# Maturing a Nanobody Against a DUF4359 Protein, Swap by Swap

Leu55 is the residue to find first on this target. It is a helix leucine that meets four side chains of the starting binder: Ile33 from the first binding loop (CDR1), and Thr50, Ile52 and Val58 from the second (CDR2). Around it lie more greasy residues, including Leu51, Ala75 and Leu76, and charged ones such as Glu38, Lys54 and Lys78.

The target is a DUF4359 domain-containing protein from Bacillaceae, and the binder is a nanobody, a single antibody domain. Every structure and every verdict on binding here comes from computation; nothing has been measured at the bench.

Target sequence: MKKLMIIGALAIGLIISAQTNPSKGEFVTWAKDQLKSESKNKYVDFGIDLLGEKLISSVTTKQDYVFFSVYEVKALDKQIKVVGVFNHFIPISKK

Starting binder, the first parent sequence: EVQLQASGGGLVQPGGSLRLSCAASGITISSYIMSWYRQAPGKQREVVATIINNNPAVYQDSVEGRFTISRDMAKNTVYLQMNSLKPEDTAVYFCNAFRFGDNPEDYWGQGTQVTVSS

Modelled complex:
């Protein structure tokens, strides 16, 4: 009884994790918001709205692990890794 | 002191070409997201082209295929080649250098006027 309940709970958790693994498009929207929070200029904010999706997509690679994804952004002298899991984005490296 | 000096604007007929230059001093352009913006009278300043790293440049839809942004690292200069110019391209063109991070940096040039008229 306990072993079957544990296996069932793990299976449900894995299914939910796989179904809530965010897309690259969702990552780009999140990343645009992060860049706008750093901007101090209204023209740059509008520029991010206009071309930010193309720009972020061009410097970002996604590694999809079914239950989560890792987004690696290589921009300028920075390499940033962000985990996408349960419909959330968690930065794990800022170098 | 950081300076971005934009030049190369002028008056040109529809279908003509211009090449804008943005000479940078006080920064190394490879360390920044380099962009060209334009602002027509009574309109909001808008980005037209952006280049970062060694990635392919990105363009506003209205100029893609007609404009080309490029860099010369030895001269620390960014260019905008504008071909097949239309009256709608009439604006002041500005060079921008942006760097995100813990200490964000945002630098602007003075702008250079481009006028496309018959």
């Amino acid at each position: 009884m306990k072993k079957l309940m544990i296996i069932g709970a793990l299976a449900i958790g894995l299914i939910i994790s796989a179904q809530t693994n965010p897309s690259k498009g969702e990552f780009v929207t999140w990343a645009k918001d992060q860049l706008k929070s750093e901007s101090k200029n209204k023209y740059v904010d509008f520029g991010i709205d206009l071309l930010g999706e193309k720009l972020i997509s061009s410097v970002t690679t996604k590694q999809d692990y079914v239950f989560f994804s890792v987004y690696e952004v290589k921009a300028l002298d920075k390499q940033i890794k962000v985990v996408g899991v349960f419909n959330h984005f968690i930065p794990i490296s800022k170098k | 002191e950081v300076q971005l000096q934009a030049s190369g604007g002028g008056l040109v007929q529809p279908g003509g070409s211009l090449r804008l230059s943005c000479a940078a001093s006080g920064i190394t352009i490879s360390s920044y997201i380099m962009s060209w913006y334009r602002q027509a009278p009574g309109k909001q300043r808008e980005v037209v082209a952006t280049i970062i790293n060694n990635n392919p440049a990105v363009y506003q839809d209205s100029v893609e295929g007609r404009f080309t942004i490029s860099r010369d690292m030895a001269k620390n200069t960014v260019y905008l080649q504008m071909n097949s110019l239309k009256p709608e391209d009439t604006a002041v063109y500005f060079c921008n250098a942006f760097r995100f991070g813990d200490n964000p940096e945002d630098y602007w040039g003075q702008g250079t006027q481009v006028t496309v008229s018959s």

Residues are numbered straight along each chain, not by an antibody scheme. In the starting model, the third loop (CDR3) lays Phe100 across the target's Leu35, Ala75, Leu76 and Lys78, while the binder's Asp61 and Glu64 form salt bridges with the target's Lys54. Each mutant below is compared with the current parent sequence. Try to guess each result before reading on.

## 1. Tyr32His + Pro56Val

Tyr32, in CDR1, only grazes the target's Leu76. Pro56, in CDR2, has no steady contact.

With Tyr32His + Pro56Val, the binder's predicted hold on the target tightens. His32 still just grazes Leu76, while Val56 now lightly touches Ser58 and Val59. Asn55 loses its side-chain hydrogen bond to the backbone of Ser58. A new greasy contact at position 56 may help, but the pair isn't separated. This mutant becomes the parent sequence.

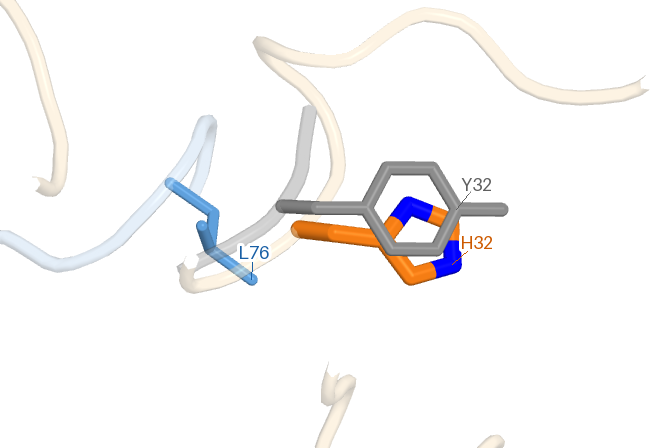
Close-up of Tyr32His near the target's Leu76, with the old side chain in gray, the new one in orange and target residues in blue. Throughout, dashed lines are the polar contacts of just the one model drawn; only those that persist from model to model count as bonds in the text.

## 2. Val56Thr

Val56 sits at the edge of CDR2, in light contact with the target's Ser58 and Val59. Threonine has a similar size but carries a hydroxyl.

In terms of predicted binding, Val56Thr is neither a gain nor a loss relative to the parent sequence. Thr56 keeps a light touch on Ser58 and drops Val59, while Phe100 picks up Lys78. The original contact is probably too slight for its loss to matter much. The parent sequence stays.

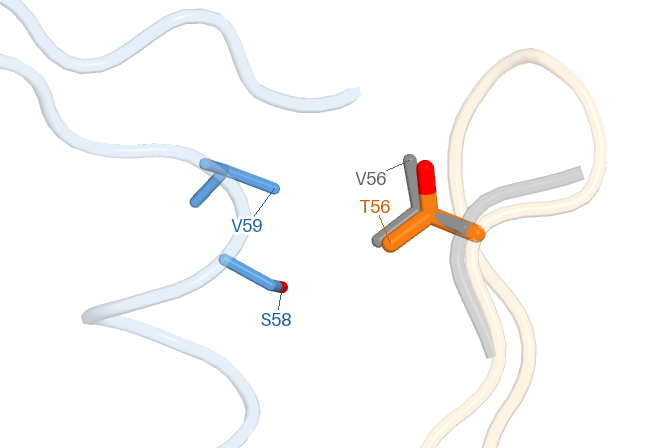
Close-up of Val56Thr beside the target's Ser58 and Val59.

## 3. Asp106Gly

Asp106, late in CDR3, brushes the target's Asn41 and Val44. Glycine removes the side chain altogether.

The binder is changed by Asp106Gly, and the predicted consequence for binding is no net effect. Gly106 makes no steady contact. Nearby, Pro104 gains a backbone-to-backbone hydrogen bond with Lys40, while Ile33 loses Leu55 and Phe100 loses Ala75. These gains and losses may roughly cancel. The parent sequence stays.

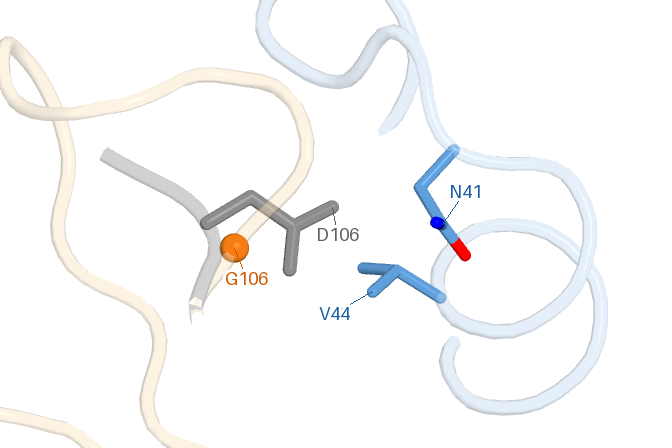
Close-up of Asp106Gly near the target's Asn41 and Val44.

## 4. Asn53Trp + Val58Trp

Both swaps put a large aromatic ring into CDR2. Asn53 uses its side chain to hydrogen-bond to the backbone of the target's Lys74 and Leu76, and it packs against Ala75. Val58 nestles against Leu51, Lys54 and Leu55.

With Asn53Trp + Val58Trp, the predicted hold on the target loosens greatly. The mutant's pose is too uncertain to read new contacts from. Two bulky rings may simply not fit where smaller side chains sat, though the model can't say which one does more harm. The parent sequence stays.

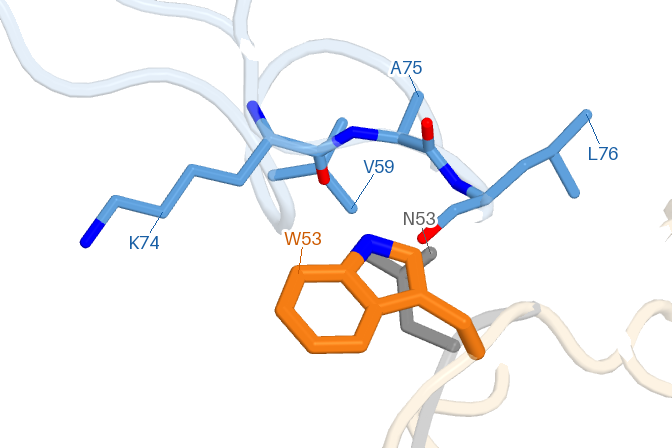
Close-up of Asn53Trp, laid onto the earlier design's pose, with the target's Val59, Lys74, Ala75 and Leu76.

## 5. Phe100Met

Phe100, in CDR3, packs against the target's Leu35, Ala75, Leu76 and Ile80. Methionine is also greasy, but it is flexible and has no ring.

In terms of predicted binding, Phe100Met is a large step backward from the parent sequence. Met100 keeps Leu35 and reaches Glu38, but loses Ala75, Leu76 and Ile80. Ile33 also lets go of Leu55. The likely reason is that a thin, flexible chain covers this patch less well than a broad ring. The parent sequence stays.

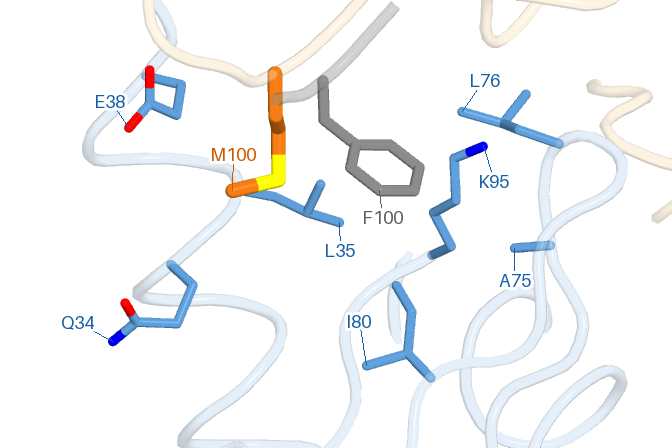
Close-up of Phe100Met among the target's Gln34, Leu35, Glu38, Ala75, Leu76, Ile80 and Lys95.

## 6. Phe100Asp

The same phenylalanine, with the same four greasy contacts, now gives way to a short, negatively charged side chain.

The binder is changed by Phe100Asp, and the predicted consequence for binding is impairment, plain but not as severe as with methionine. Asp100 keeps only Leu35 and sits close to the target's Glu38, which is also negative. Lost greasy contact and like charges probably both count against it. The contacts don't explain why methionine fares worse still. The parent sequence stays.

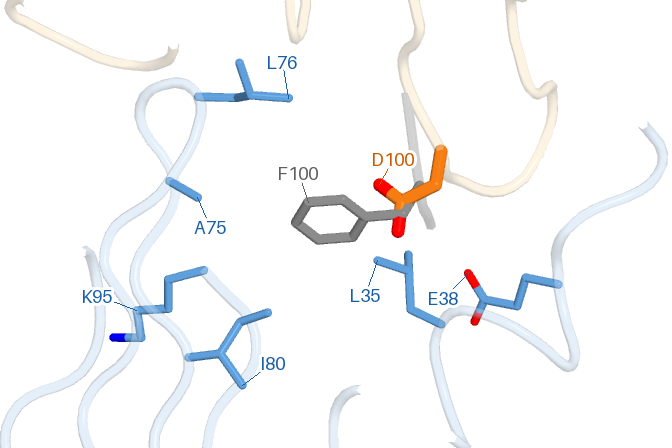
Close-up of Phe100Asp among the target's Leu35, Glu38, Ala75, Leu76, Ile80 and Lys95.

## 7. Phe98Leu + Gly101Arg

Both positions are in CDR3. Phe98 packs against the target's Ser39 and Val44, and Gly101 hydrogen-bonds to Glu38 through its backbone.

With Phe98Leu + Gly101Arg, the predicted hold on the target loosens greatly. Leu98 keeps Val44 but not Ser39. Arg101 merely skims Glu38, and the backbone hydrogen bond is gone. An arginine might have been expected to pair with that glutamate, but no salt bridge appears. Losing contact at both positions may explain the drop, with the blame left undivided. The parent sequence stays.

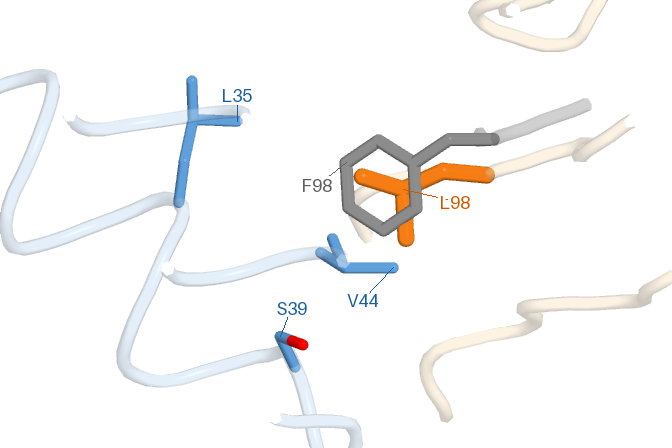
Close-up of Phe98Leu near the target's Leu35, Ser39 and Val44.

## 8. Ile52Ser + Pro104Leu

Ile52, in CDR2, packs against the target's Leu55, Ala75 and Leu76. Pro104, in CDR3, rests on Glu38.

In terms of predicted binding, Ile52Ser + Pro104Leu is a large step backward from the parent sequence. No trustworthy pose emerges, so the new contacts are unknown. Serine is small and polar, a poor replacement for isoleucine among greasy neighbors, which may be part of the cause. The share due to Pro104Leu can't be told. The parent sequence stays.

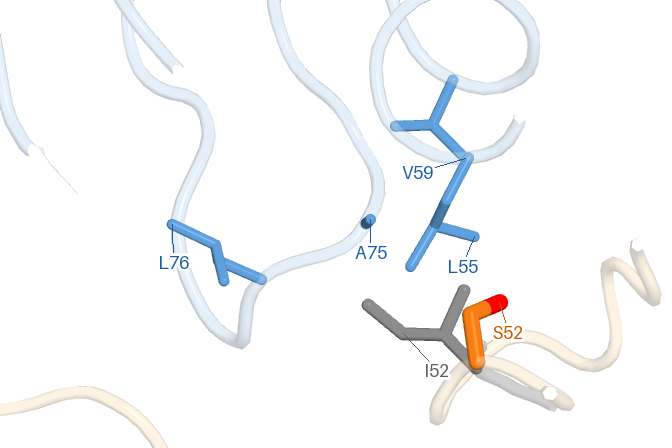
Close-up of Ile52Ser with the target's Leu55, Val59, Ala75 and Leu76.

## 9. Ser30Val + Phe100Leu

Ser30, in CDR1, skims the target's Leu76. Phe100 is again the ring resting on Leu35, Ala75, Leu76 and Ile80.

The binder is changed by Ser30Val + Phe100Leu, and the predicted consequence for binding is severe impairment. Val30 adds only a faint touch on Asp77. Leu100 holds Leu35 and Glu38 but loses Ala75, Leu76 and Ile80, the same contact pattern as methionine. A smaller side chain without a ring probably covers the patch poorly, though Ser30Val came along too. The parent sequence stays.

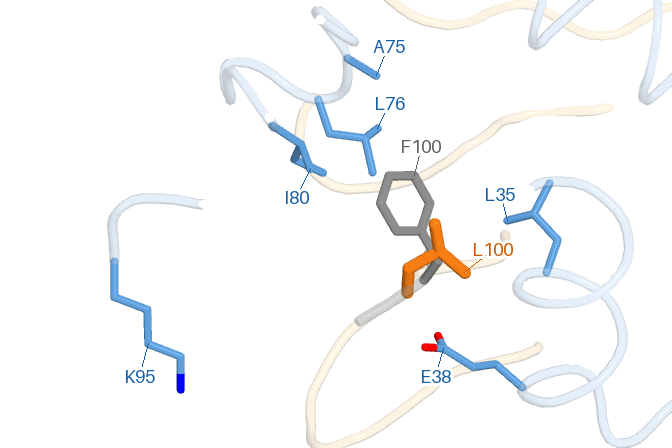
Close-up of Phe100Leu among the target's Leu35, Glu38, Ala75, Leu76, Ile80 and Lys95.

## 10. Ile33Leu + Thr50Phe

Ile33, in CDR1, packs against the target's Leu55 and Leu76. Thr50, at the start of CDR2, touches only Leu55.

With Ile33Leu + Thr50Phe, the predicted hold on the target tightens. Leu33 keeps Leu55 and gives up Leu76. Phe50 spreads over Gly47, Leu51 and Leu55, and Val56 settles more firmly on Val59. The larger greasy surface at position 50 is a plausible reason, but the two swaps came together. This mutant becomes the parent sequence.

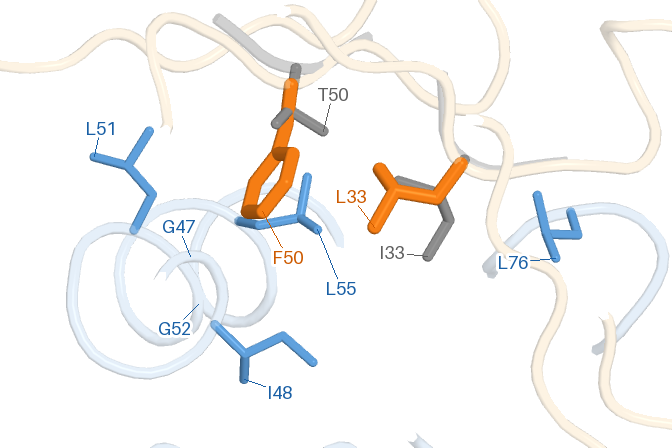
Close-up of Thr50Phe and Ile33Leu with the target's Gly47, Ile48, Leu51, Gly52, Leu55 and Leu76.

## 11. Asn53Asp + Phe98Tyr

Asn53 still hydrogen-bonds through its side chain to the backbone of the target's Lys74 and Leu76. Phe98 now packs against Leu35, Glu38, Ser39 and Val44.

In terms of predicted binding, Asn53Asp + Phe98Tyr is a step backward from the parent sequence. Asp53 has no steady contact. Tyr98 gains a side-chain hydrogen bond to the backbone of Lys40 but keeps only Val44 from its former packing. The losses seem to outweigh that new bond, though neither swap can be blamed alone. The parent sequence stays.

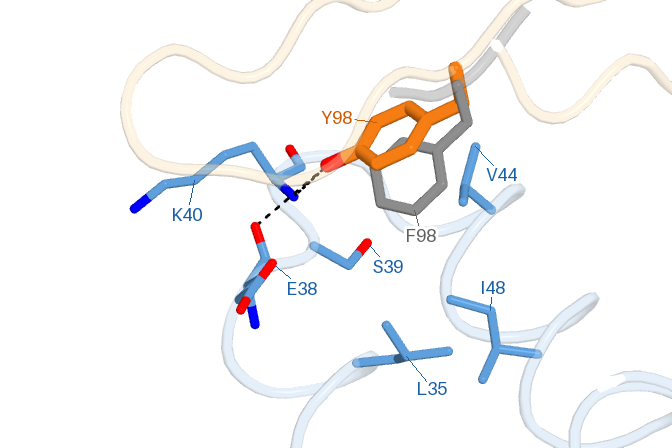
Close-up of Phe98Tyr near the target's Leu35, Glu38, Ser39, Lys40, Val44 and Ile48.

## 12. Phe50His

Phe50 packs against the target's Gly47, Leu51 and Leu55. Histidine also has a ring, but a smaller and more polar one.

The binder is changed by Phe50His, and the predicted consequence for binding is severe impairment. His50 still meets Leu51 and Leu55 but loses Gly47, and so does the binder's Tyr37. A polar ring is likely a poorer partner for this leucine-rich helix. The parent sequence stays.

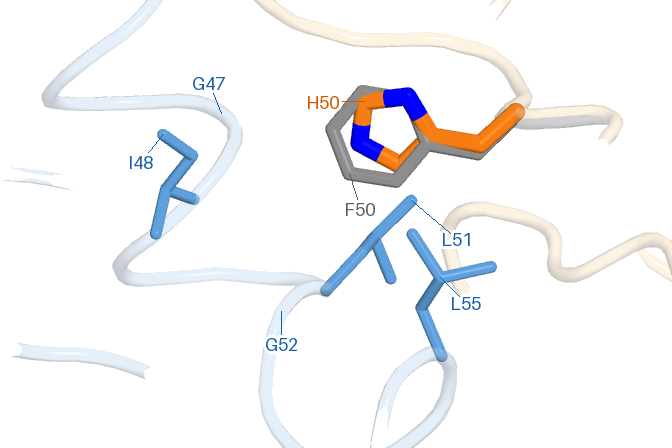
Close-up of Phe50His with the target's Gly47, Ile48, Leu51, Gly52 and Leu55.

## 13. Gly101Leu

Gly101 offers the target only a backbone hydrogen bond to Glu38. Leucine adds a greasy side chain.

With Gly101Leu, the predicted hold on the target tightens. Leu101 keeps the backbone bond and also packs against Lys78 and Ile80. Beside it, Asp102 forms a salt bridge with Lys78. The added greasy contact is the likely reason, perhaps helped by the new charge pair. This mutant becomes the parent sequence.

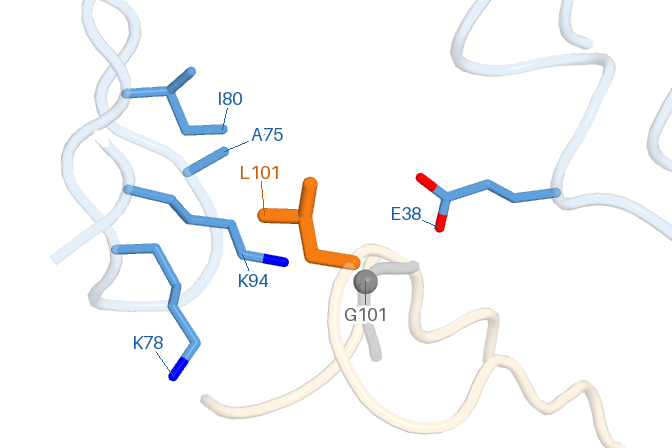
Close-up of Gly101Leu with the target's Glu38, Ala75, Lys78, Ile80 and Lys94.

## 14. Phe98Lys + Asp102Arg

Phe98 packs against the target's Leu35, Glu38, Ser39 and Val44. Asp102 forms salt bridges with Lys78 and Lys94.

In terms of predicted binding, Phe98Lys + Asp102Arg is a large step backward from the parent sequence. The pose is too unsure to give new contacts. Arginine at 102 would replace attraction to two lysines with repulsion, a plausible cause, but the lysine at 98 may matter as well. The parent sequence stays.

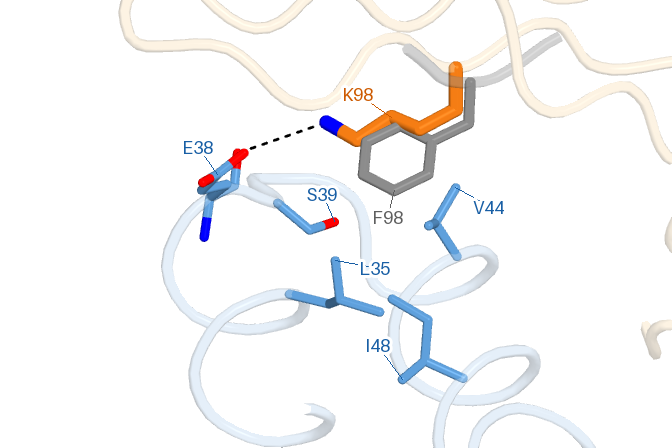
Close-up of Phe98Lys near the target's Leu35, Glu38, Ser39, Val44 and Ile48.

## 15. Leu101Lys

Leu101 pairs its backbone hydrogen bond to the target's Glu38 with packing on Lys78 and Ile80. Lysine is long too, but positively charged.

The binder is changed by Leu101Lys, and the predicted consequence for binding is impairment. Lys101 keeps the backbone bond, yet its packing on Lys78 and Ile80 disappears. A positive charge is probably unwelcome so near the target's own lysine. The parent sequence stays.

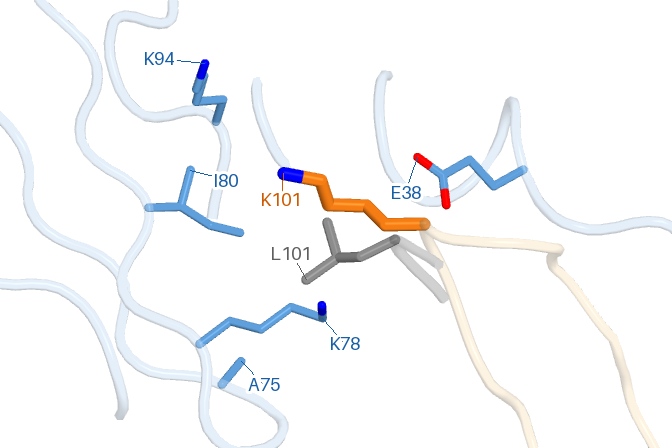
Close-up of Leu101Lys with the target's Glu38, Ala75, Lys78, Ile80 and Lys94.

## 16. Phe50Tyr + Phe98Asn

Phe50 covers the target's Gly47, Leu51 and Leu55, and Phe98 covers Leu35, Glu38, Ser39 and Val44.

With Phe50Tyr + Phe98Asn, the predicted hold on the target loosens. Tyr50 keeps both leucines and gains a side-chain hydrogen bond to the backbone of Gly47. Asn98 barely reaches Val44. The small, polar asparagine gives up most of the contact at its position, a likely contributor, though the pair isn't separated. The parent sequence stays.

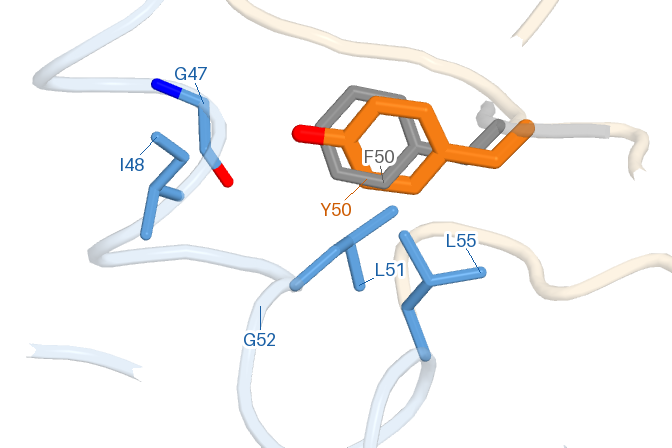
Close-up of Phe50Tyr with the target's Gly47, Ile48, Leu51, Gly52 and Leu55.

## The best design

The best design is the mutant from section 13. It carries Tyr32His, Ile33Leu, Thr50Phe, Pro56Val and Gly101Leu, and is predicted to bind far better than the starting binder. The model of its interface is only moderately confident.

Final binder: EVQLQASGGGLVQPGGSLRLSCAASGITISSHLMSWYRQAPGKQREVVAFIINNNVAVYQDSVEGRFTISRDMAKNTVYLQMNSLKPEDTAVYFCNAFRFLDNPEDYWGQGTQVTVSS

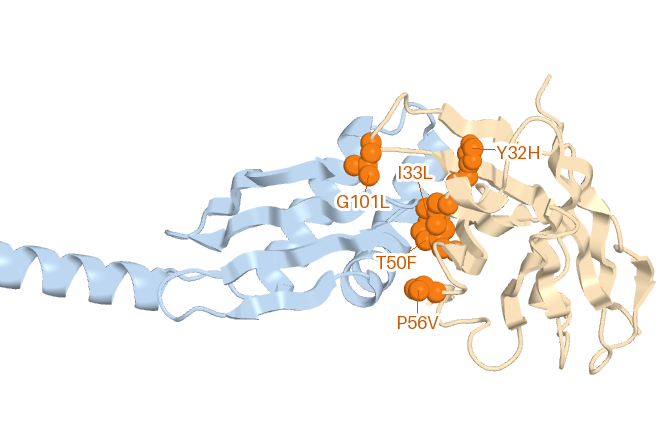
The whole final complex, with the target in pale blue, the binder in pale orange and the side chains that differ from the start as orange spheres.

## What this target wants from a binder

The predictions favor a greasy, well-filled interface with charges placed at its rim. Position 50 wants a phenylalanine against Gly47, Leu51 and Leu55; histidine is much worse, and tyrosine remains unsettled because it was tried only alongside Phe98Asn. Position 100 also wants phenylalanine, since methionine and aspartate each lose ground alone, and leucine does in company. Position 101 favors leucine over glycine or lysine.

Phe98 looks worth keeping: leucine, tyrosine, lysine and asparagine all appear in weaker mutants, though always with a second swap. The same caution applies to Asn53, whose side chain reaches the target's backbone, and to Ile52 and Val58, which pack near Leu55. Position 56 is more forgiving, with valine and threonine about equal, and Asp106 can become glycine at no predicted cost.

For charge, acids suit the target's lysines: Asp61 and Glu64 face Lys54, and Asp102 faces Lys78 and Lys94. The first two were never varied, so their value is inferred from contacts alone. What to avoid is a polar or charged side chain in the greasy patches, an acid beside Glu38, or added positive charge near Lys78.